# Fitting a minibinder to the MyTH4 domain of myosin-XV

How does a small protein grip a surface where greasy side chains lie among charged and polar ones? It must cover the hydrophobic parts while offering partners to the polar groups it takes away from water. A largely helical site on the MyTH4 domain of human unconventional myosin-XV poses this problem to our 78-residue minibinder. Every structure and binding outcome here is a prediction, with no experimental measurement behind it.

The target: MLTVPLRTPLTQLPAEHHAEAVSIFKLILRFMGDPHLHGARENIFGNYIVQKGLAVPELRDEILAQLANQVWHNHNAHNAERGWLLLAACLSGFAPSPCFNKYLLKFVSDYGRNGFQAVCQHRLMQAMGRAQQQGSGAARTLPPTQLEWTATY

The starting binder: RRRRDEAEAEILRIFNEFMRQAVIGYRGGASDEDYEVLVRLFNRIKRVGPSEDIVDLLEFELPIFRRRLRRARRRRDD

Backbone model:
């Protein structure tokens, strides 16, 4: 878990996506740790992150890796829960690459808590199923609704 | 309280529309018309009075879209 902004991506990304990866990490830190972020504003920042993964397939593994990194050994229960919420939201929209999917499934299975294990496992399996049927570009076309964001409460 | 909830809902609606239009441009050949739509949506959302962090996020996105627009123009010219 990192407490300062990334300077470079966690995964191998083309240079043209490095600024986006750094920006996404800053937003993940805010989503997880900003006490003033709730309601519609929470959905705005979460939807932005999901939409970037939908729009830029090259960023998908990076987003998921950043989220796994931030919930890993995160001893702030509220902060970690928000990280798991965002990971579940991303998995509702897109799948990891084949190289990353087994790692992420094992990570979720080993470390998921408070219902997020089952939710993230289910969504990951659904996202991988869509990717197999329709190729690597198959992802949701719409962001999570406000109801989907609040369903874990 | 209800007026605050209505403003937040309008901000969310405009923000989601902005991102939806941006995604269309990211996937396809971005056009000047696509950029003009984004600028109009940005101006609309600012009038509703969102927090500065939402404004900053959209200000970050607009230059990214313009880079995509310039790339799309080069491909058409090739």

Each mutant is made from, and compared with, the best design so far, which we call the reference.

## Helix 1 and the middle of the site

Binder I11 grazes target I44, while binder F15 rests against target I44 and Y48. Does I11V+F15Y leave the target bound more firmly? No, about as firmly, the prediction says, so the reference stays. The tyrosine hydrogen-bonds to the backbone of target I44 and Y48, but binder L57 loses contact with target F45. Gains and losses may cancel.

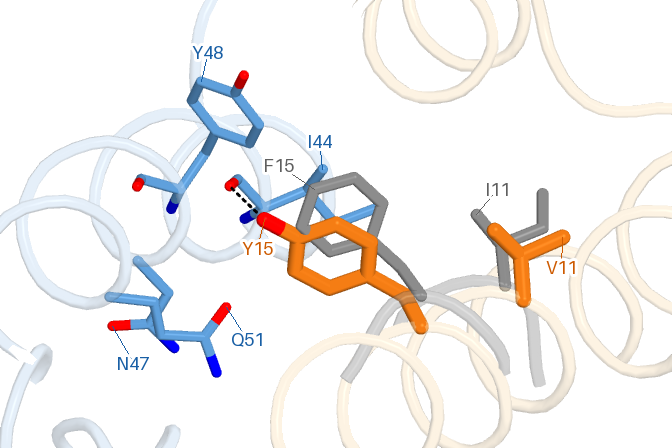
I11V+F15Y beside target I44, N47, Y48 and Q51, with old side chains gray, new ones orange and target residues blue. Here and below, any dashes link polar atoms that lie close in one sampled model; a bond that most other predictions lack is treated as absent in the text.

Binder Y26 lies against target A55, and binder F15 against target I44 and Y48. How would you rate F15Y+Y26H? Beneficial, by prediction, and both mutations carry forward. Binder Y15 makes the same backbone bonds plus one to target Q51, while binder H26 touches target A55 and V56 and hydrogen-bonds to K52. Added polar pairing plausibly helps, though the credit cannot be divided.

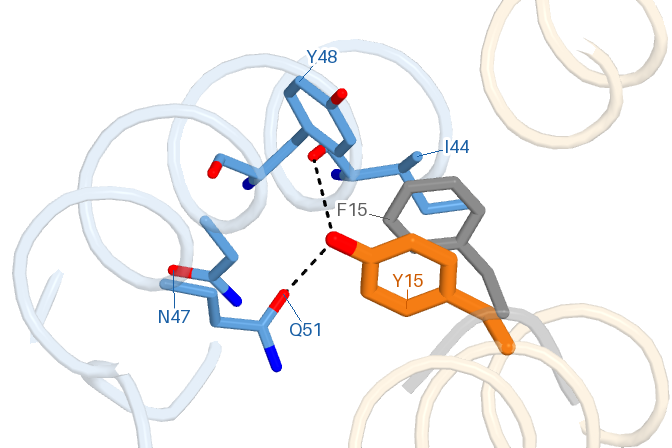
F15Y with target I44, N47, Y48 and Q51.

## Helix 3 and its neighbors

Binder S51, in a loop, brushes target R41, and binder F60 covers target E20 and S23. How does S51P+F60T bind compared with the reference? Probably more weakly, in the model. The proline settles against target R41, but the small threonine only skims target Y48. Losing the ring's broad surface may outweigh anything proline adds.

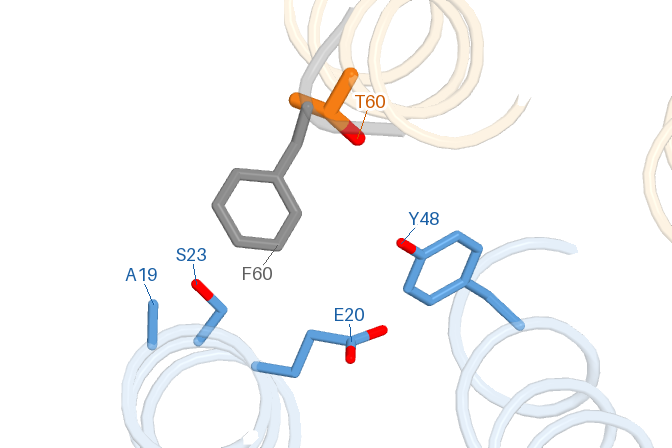
F60T with target A19, E20, S23 and Y48.

Binder L12 meets target A40 and I44, and binder L57 nestles among target L27, F45 and Y48. What is the effect of L12I+L57W? Negative, and strongly so in the prediction. No reliable binding arrangement emerges, so we cannot read new contacts. Tryptophan may be too bulky for the leucine's niche, though isoleucine could also contribute.

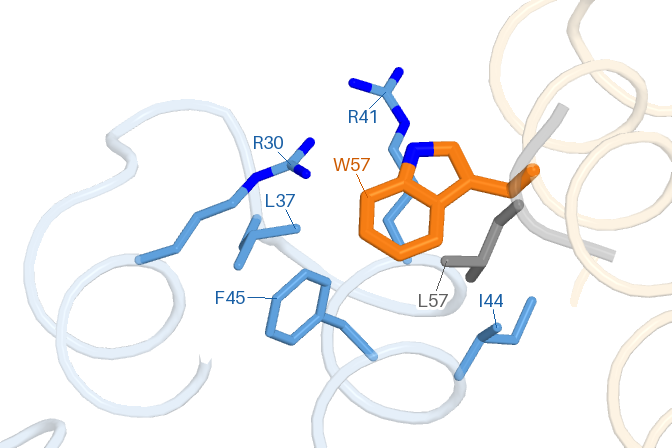
L57W in an overlay of the two binders, with target R30, L37, R41, I44 and F45.

## Along the face of helix 1

Binder Y15 hydrogen-bonds to the target's backbone and Q51, whereas binder G28 has no lasting contact. How would Y15F+G28N change engagement? It weakens predicted engagement. Phenylalanine still touches target I44 and Y48, and the asparagine finds no partner. The missing hydroxyl is the likelier cause, since its hydrogen bonds go with it.

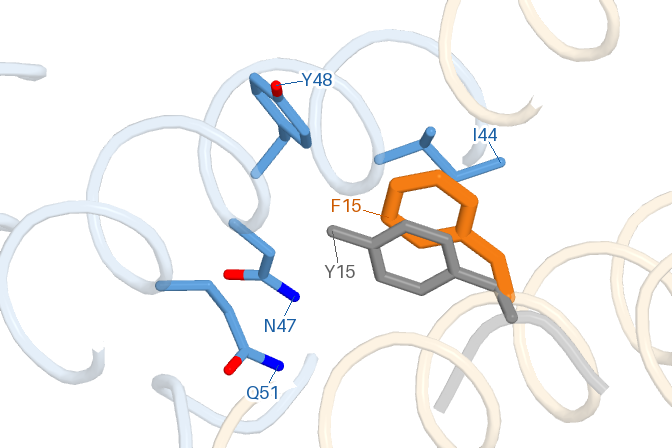
Y15F with target I44, N47, Y48 and Q51.

Binder H26 bonds to target K52 and touches A55 and V56, while binder K46, on helix 2, stays clear of the target. Does H26F+K46R hold on more firmly? No, less firmly, as modelled. Phenylalanine keeps the nonpolar contacts but cannot make the hydrogen bond, and binder R68 now sits near the similarly charged target K52. Either could be costly.

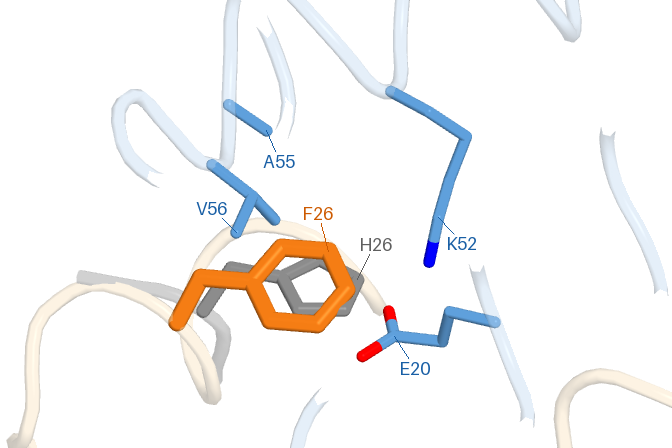
H26F with target E20, K52, A55 and V56.

Binder M19 lies across target Y48 and Q51. From helix 3, binder E61 hydrogen-bonds to that same tyrosine and forms a salt bridge with target K52. How would you rate M19Q+E61L? Very harmful, most likely, and the model finds no convincing complex. Leucine cannot replace the carboxylate's bonds, and glutamine is more polar than methionine, so both may disturb the grip around target Y48.

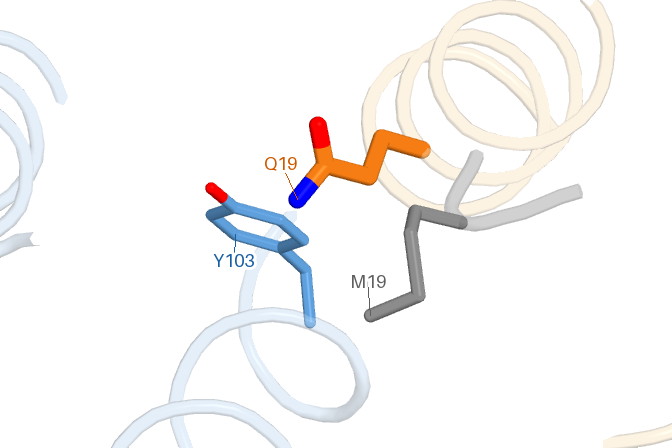
M19Q in an overlay of the two binders, with target Y103.

Binder E8 touches target A40, binder L12 touches target A40 and I44, and binder G28 has no steady partner. How does E8D+L12M+G28E compare? It is predicted to bind more tightly and becomes the reference. Binder D8 keeps target A40, binder E28 remains free, and binder M12 lies along target N43 and I44. Binder Y15 trades its backbone bond at target I44 for contact with N47. Flexible methionine may follow this surface better, but its share is not isolated.

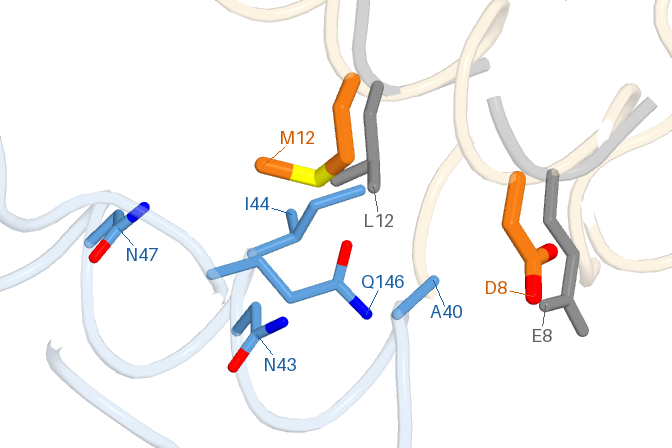
E8D+L12M with target A40, N43, I44, N47 and Q146.

## The start of helix 3

Binder I54 leans on target R41 and I44, binder S51 grazes that arginine, and binder R3 makes no regular contact. What does R3T+S51A+I54V do to binding? Negative, by a wide predicted margin. Positions 3 and 51 gain no contacts, and valine retains target I44 but loses R41. Binder D53 also loses its salt bridge to target R30. The shorter side chain may loosen this corner.

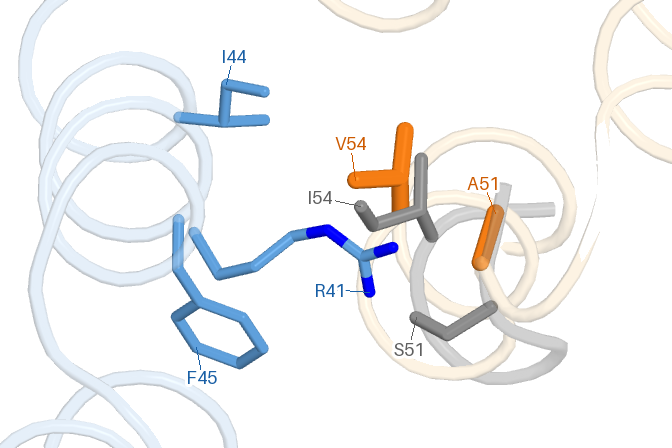
S51A+I54V with target R41, I44 and F45.

Binder I11 only just reaches target I44, while binder I54 spans target R41 and I44. How would I11V+I54V change engagement? It greatly weakens modelled engagement. Binder V11 keeps its glancing contact, and binder V54 again misses target R41. Since I11V appeared earlier in a neutral mutant, suspicion falls on the single carbon removed at position 54, though neither I54V mutant isolates it.

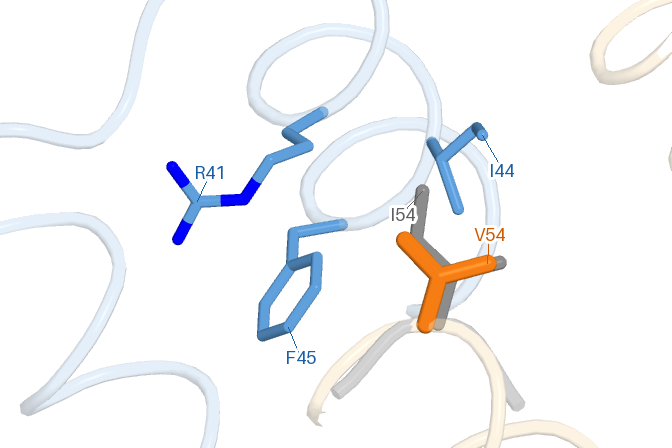
I54V with target R41, I44 and F45.

## Across both contact helices

Binder M19 and E61 flank target Y48, also reaching target Q51 and K52 respectively, and binder H26 now only brushes target A55 and V56. Does M19H+H26N+E61Y bind more firmly? No, far less firmly, by prediction, with no dependable placement on the target. Losing the salt bridge and putting rings in place of flexible chains are both plausible causes.

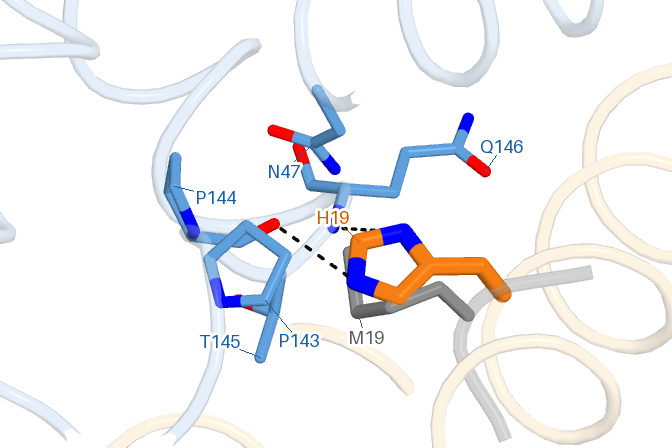
M19H in an overlay of the two binders, with target N47 and P143 through Q146.

Binder D8 touches target A40, and binder Y15 contacts target I44 and N47 while bonding to the backbone of Y48. How would you rate D8E+Y15F? Severely harmful, the prediction suggests, and the geometry is too uncertain to interpret. Glutamate served at position 8 in earlier references, so the lost hydroxyl is again the stronger suspect.

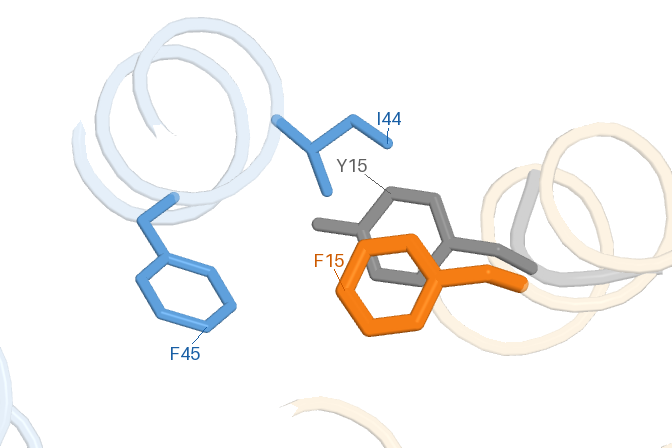
Y15F in an overlay of the two binders, with target I44 and F45.

Binder H26 skims target A55 and V56, and binder L57 sits among target L27, F45 and Y48. How does H26F+L57F compare with the reference? It is expected to bind far more weakly, and no trustworthy complex is found. As with tryptophan, a ring at position 57 may crowd the niche, although H26F also belonged to an earlier weaker mutant.

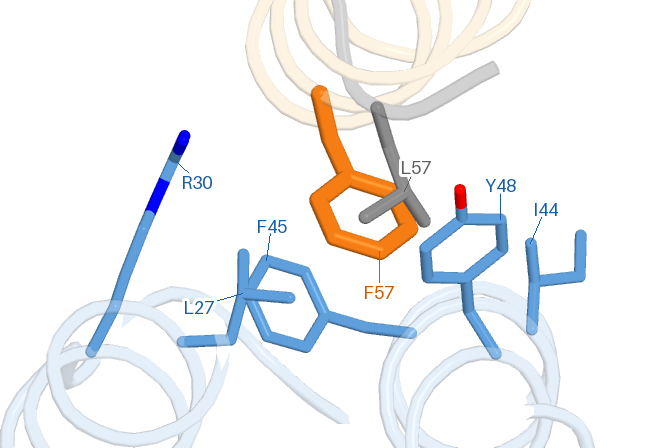
L57F with target L27, R30, I44, F45 and Y48.

Binder D8 meets target A40, binder F60 covers target A19 and S23, and binder R68 grazes target H17. What is the effect of D8Q+F60S+R68F? Sharply negative, as computed, leaving the binder's position unresolved. Serine offers little of phenylalanine's surface, which echoes the threonine mutant, but the other mutations cloud that inference.

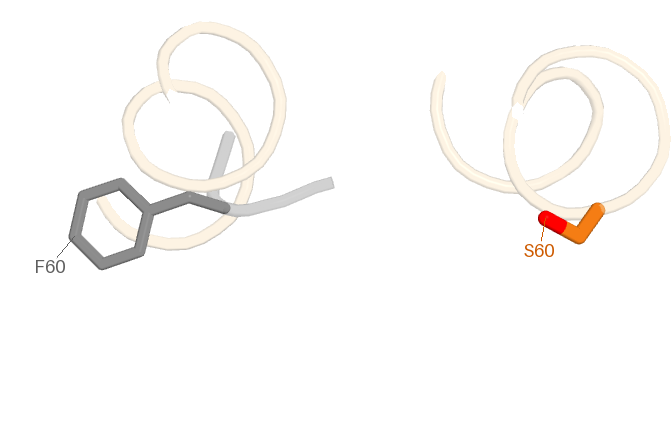
F60S in an overlay of the two binders, with no target residue near enough to draw.

Binder V23 and R68 lightly touch target A55 and H17 respectively, and binder I64 rests on target E20. How would V23M+I64Y+R68N change engagement? It weakens it, in the model. The methionine reaches target Q51, L54 and A55, the tyrosine reaches target E20, K52 and V56, and the asparagine is unpartnered. However, the binder shifts, and its Y15 no longer lies against target I44 and N47. Added bulk at the edge may come at the center's expense.

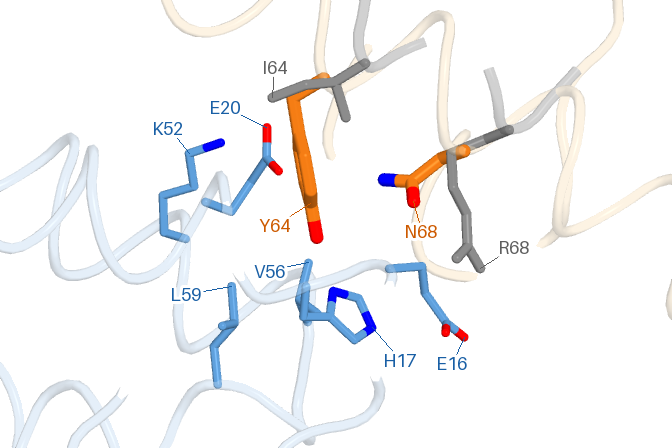
I64Y+R68N with target E16, H17, E20, K52, V56 and L59.

Binder M19 contacts target Y48 and Q51, and binder I54 contacts target R41 and I44. Does M19R+I54E hold the target more firmly? No, much less firmly, according to a prediction that yields no credible docking. Glutamate near an arginine looks attractive, but both mutations put charge where nonpolar side chains were, and stripping water from charges is probably too expensive here.

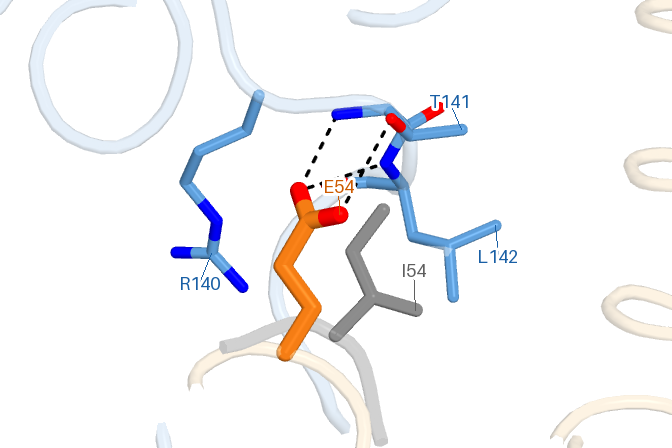
I54E in an overlay of the two binders, with target R140, T141 and L142.

## The length of helix 3

Neither binder P63 nor binder F65 makes sustained contact with the target. How would you rate P63A+F65L? Beneficial, by prediction, and this mutant becomes the reference. The new side chains also stay off the target, though binder R20 now meets target L142. The contacts explain little. Proline disrupts helical hydrogen bonding, so alanine may steady helix 3, but the leucine could matter too.

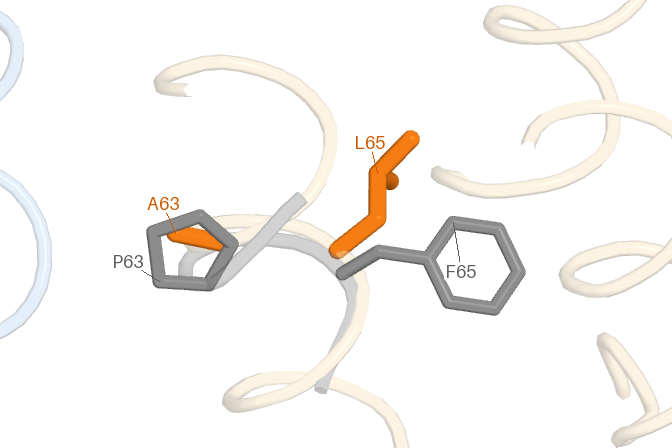
P63A+F65L, with no target residue near enough to draw.

Binder D53 forms salt bridges with target R30 and R41 and touches F45, while binder F60 covers target A19, E20 and S23. How does D53T+F60N compare? It is predicted to bind more weakly. Threonine keeps only target F45, and asparagine hydrogen-bonds to target S23 and Y48. The binder moves, and its M12 leaves target A40 and I44. The new bonds apparently cannot repay the lost charge pairs and nonpolar contact.

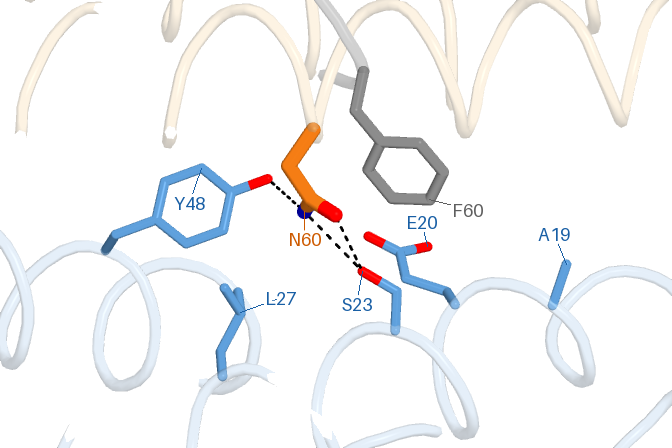
F60N with target A19, E20, S23, L27 and Y48.

## The whole interface

The best design carries E8D+L12M+F15Y+Y26H+G28E+P63A+F65L. It is predicted to bind far better than the starting binder, with moderate confidence in the modelled interface.

Its sequence: RRRRDEADAEIMRIYNEFMRQAVIGHREGASDEDYEVLVRLFNRIKRVGPSEDIVDLLEFELAILRRRLRRARRRRDD

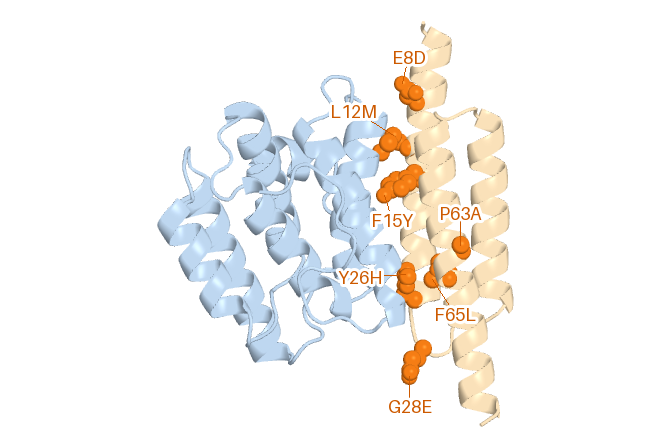
The final complex, with the target pale blue, the binder pale orange and side chains that differ from the start as orange spheres.

So what does this target want? Because mutations always came in groups, each preference is an inference. On binder helix 1, the predictions favor tyrosine at 15, combining contact at target I44 with hydrogen bonds to target N47 and the Y48 backbone. They also favor flexible nonpolar side chains at 12 and 19, and histidine at 26 beside target A55 and V56.

On binder helix 3, they favor isoleucine at 54, leucine at 57 among target L27, F45 and Y48, and a broad ring at 60. Acids at binder 53 and 61 answer the target's R30, R41 and K52, and a helix without proline at 63 may support them all.

The predictions argue against removing the binder's hydroxyl at 15, shrinking 54 or 60, placing rings at 57, charging 19 and 54, giving up those acids, or adding peripheral bulk that displaces the central contacts.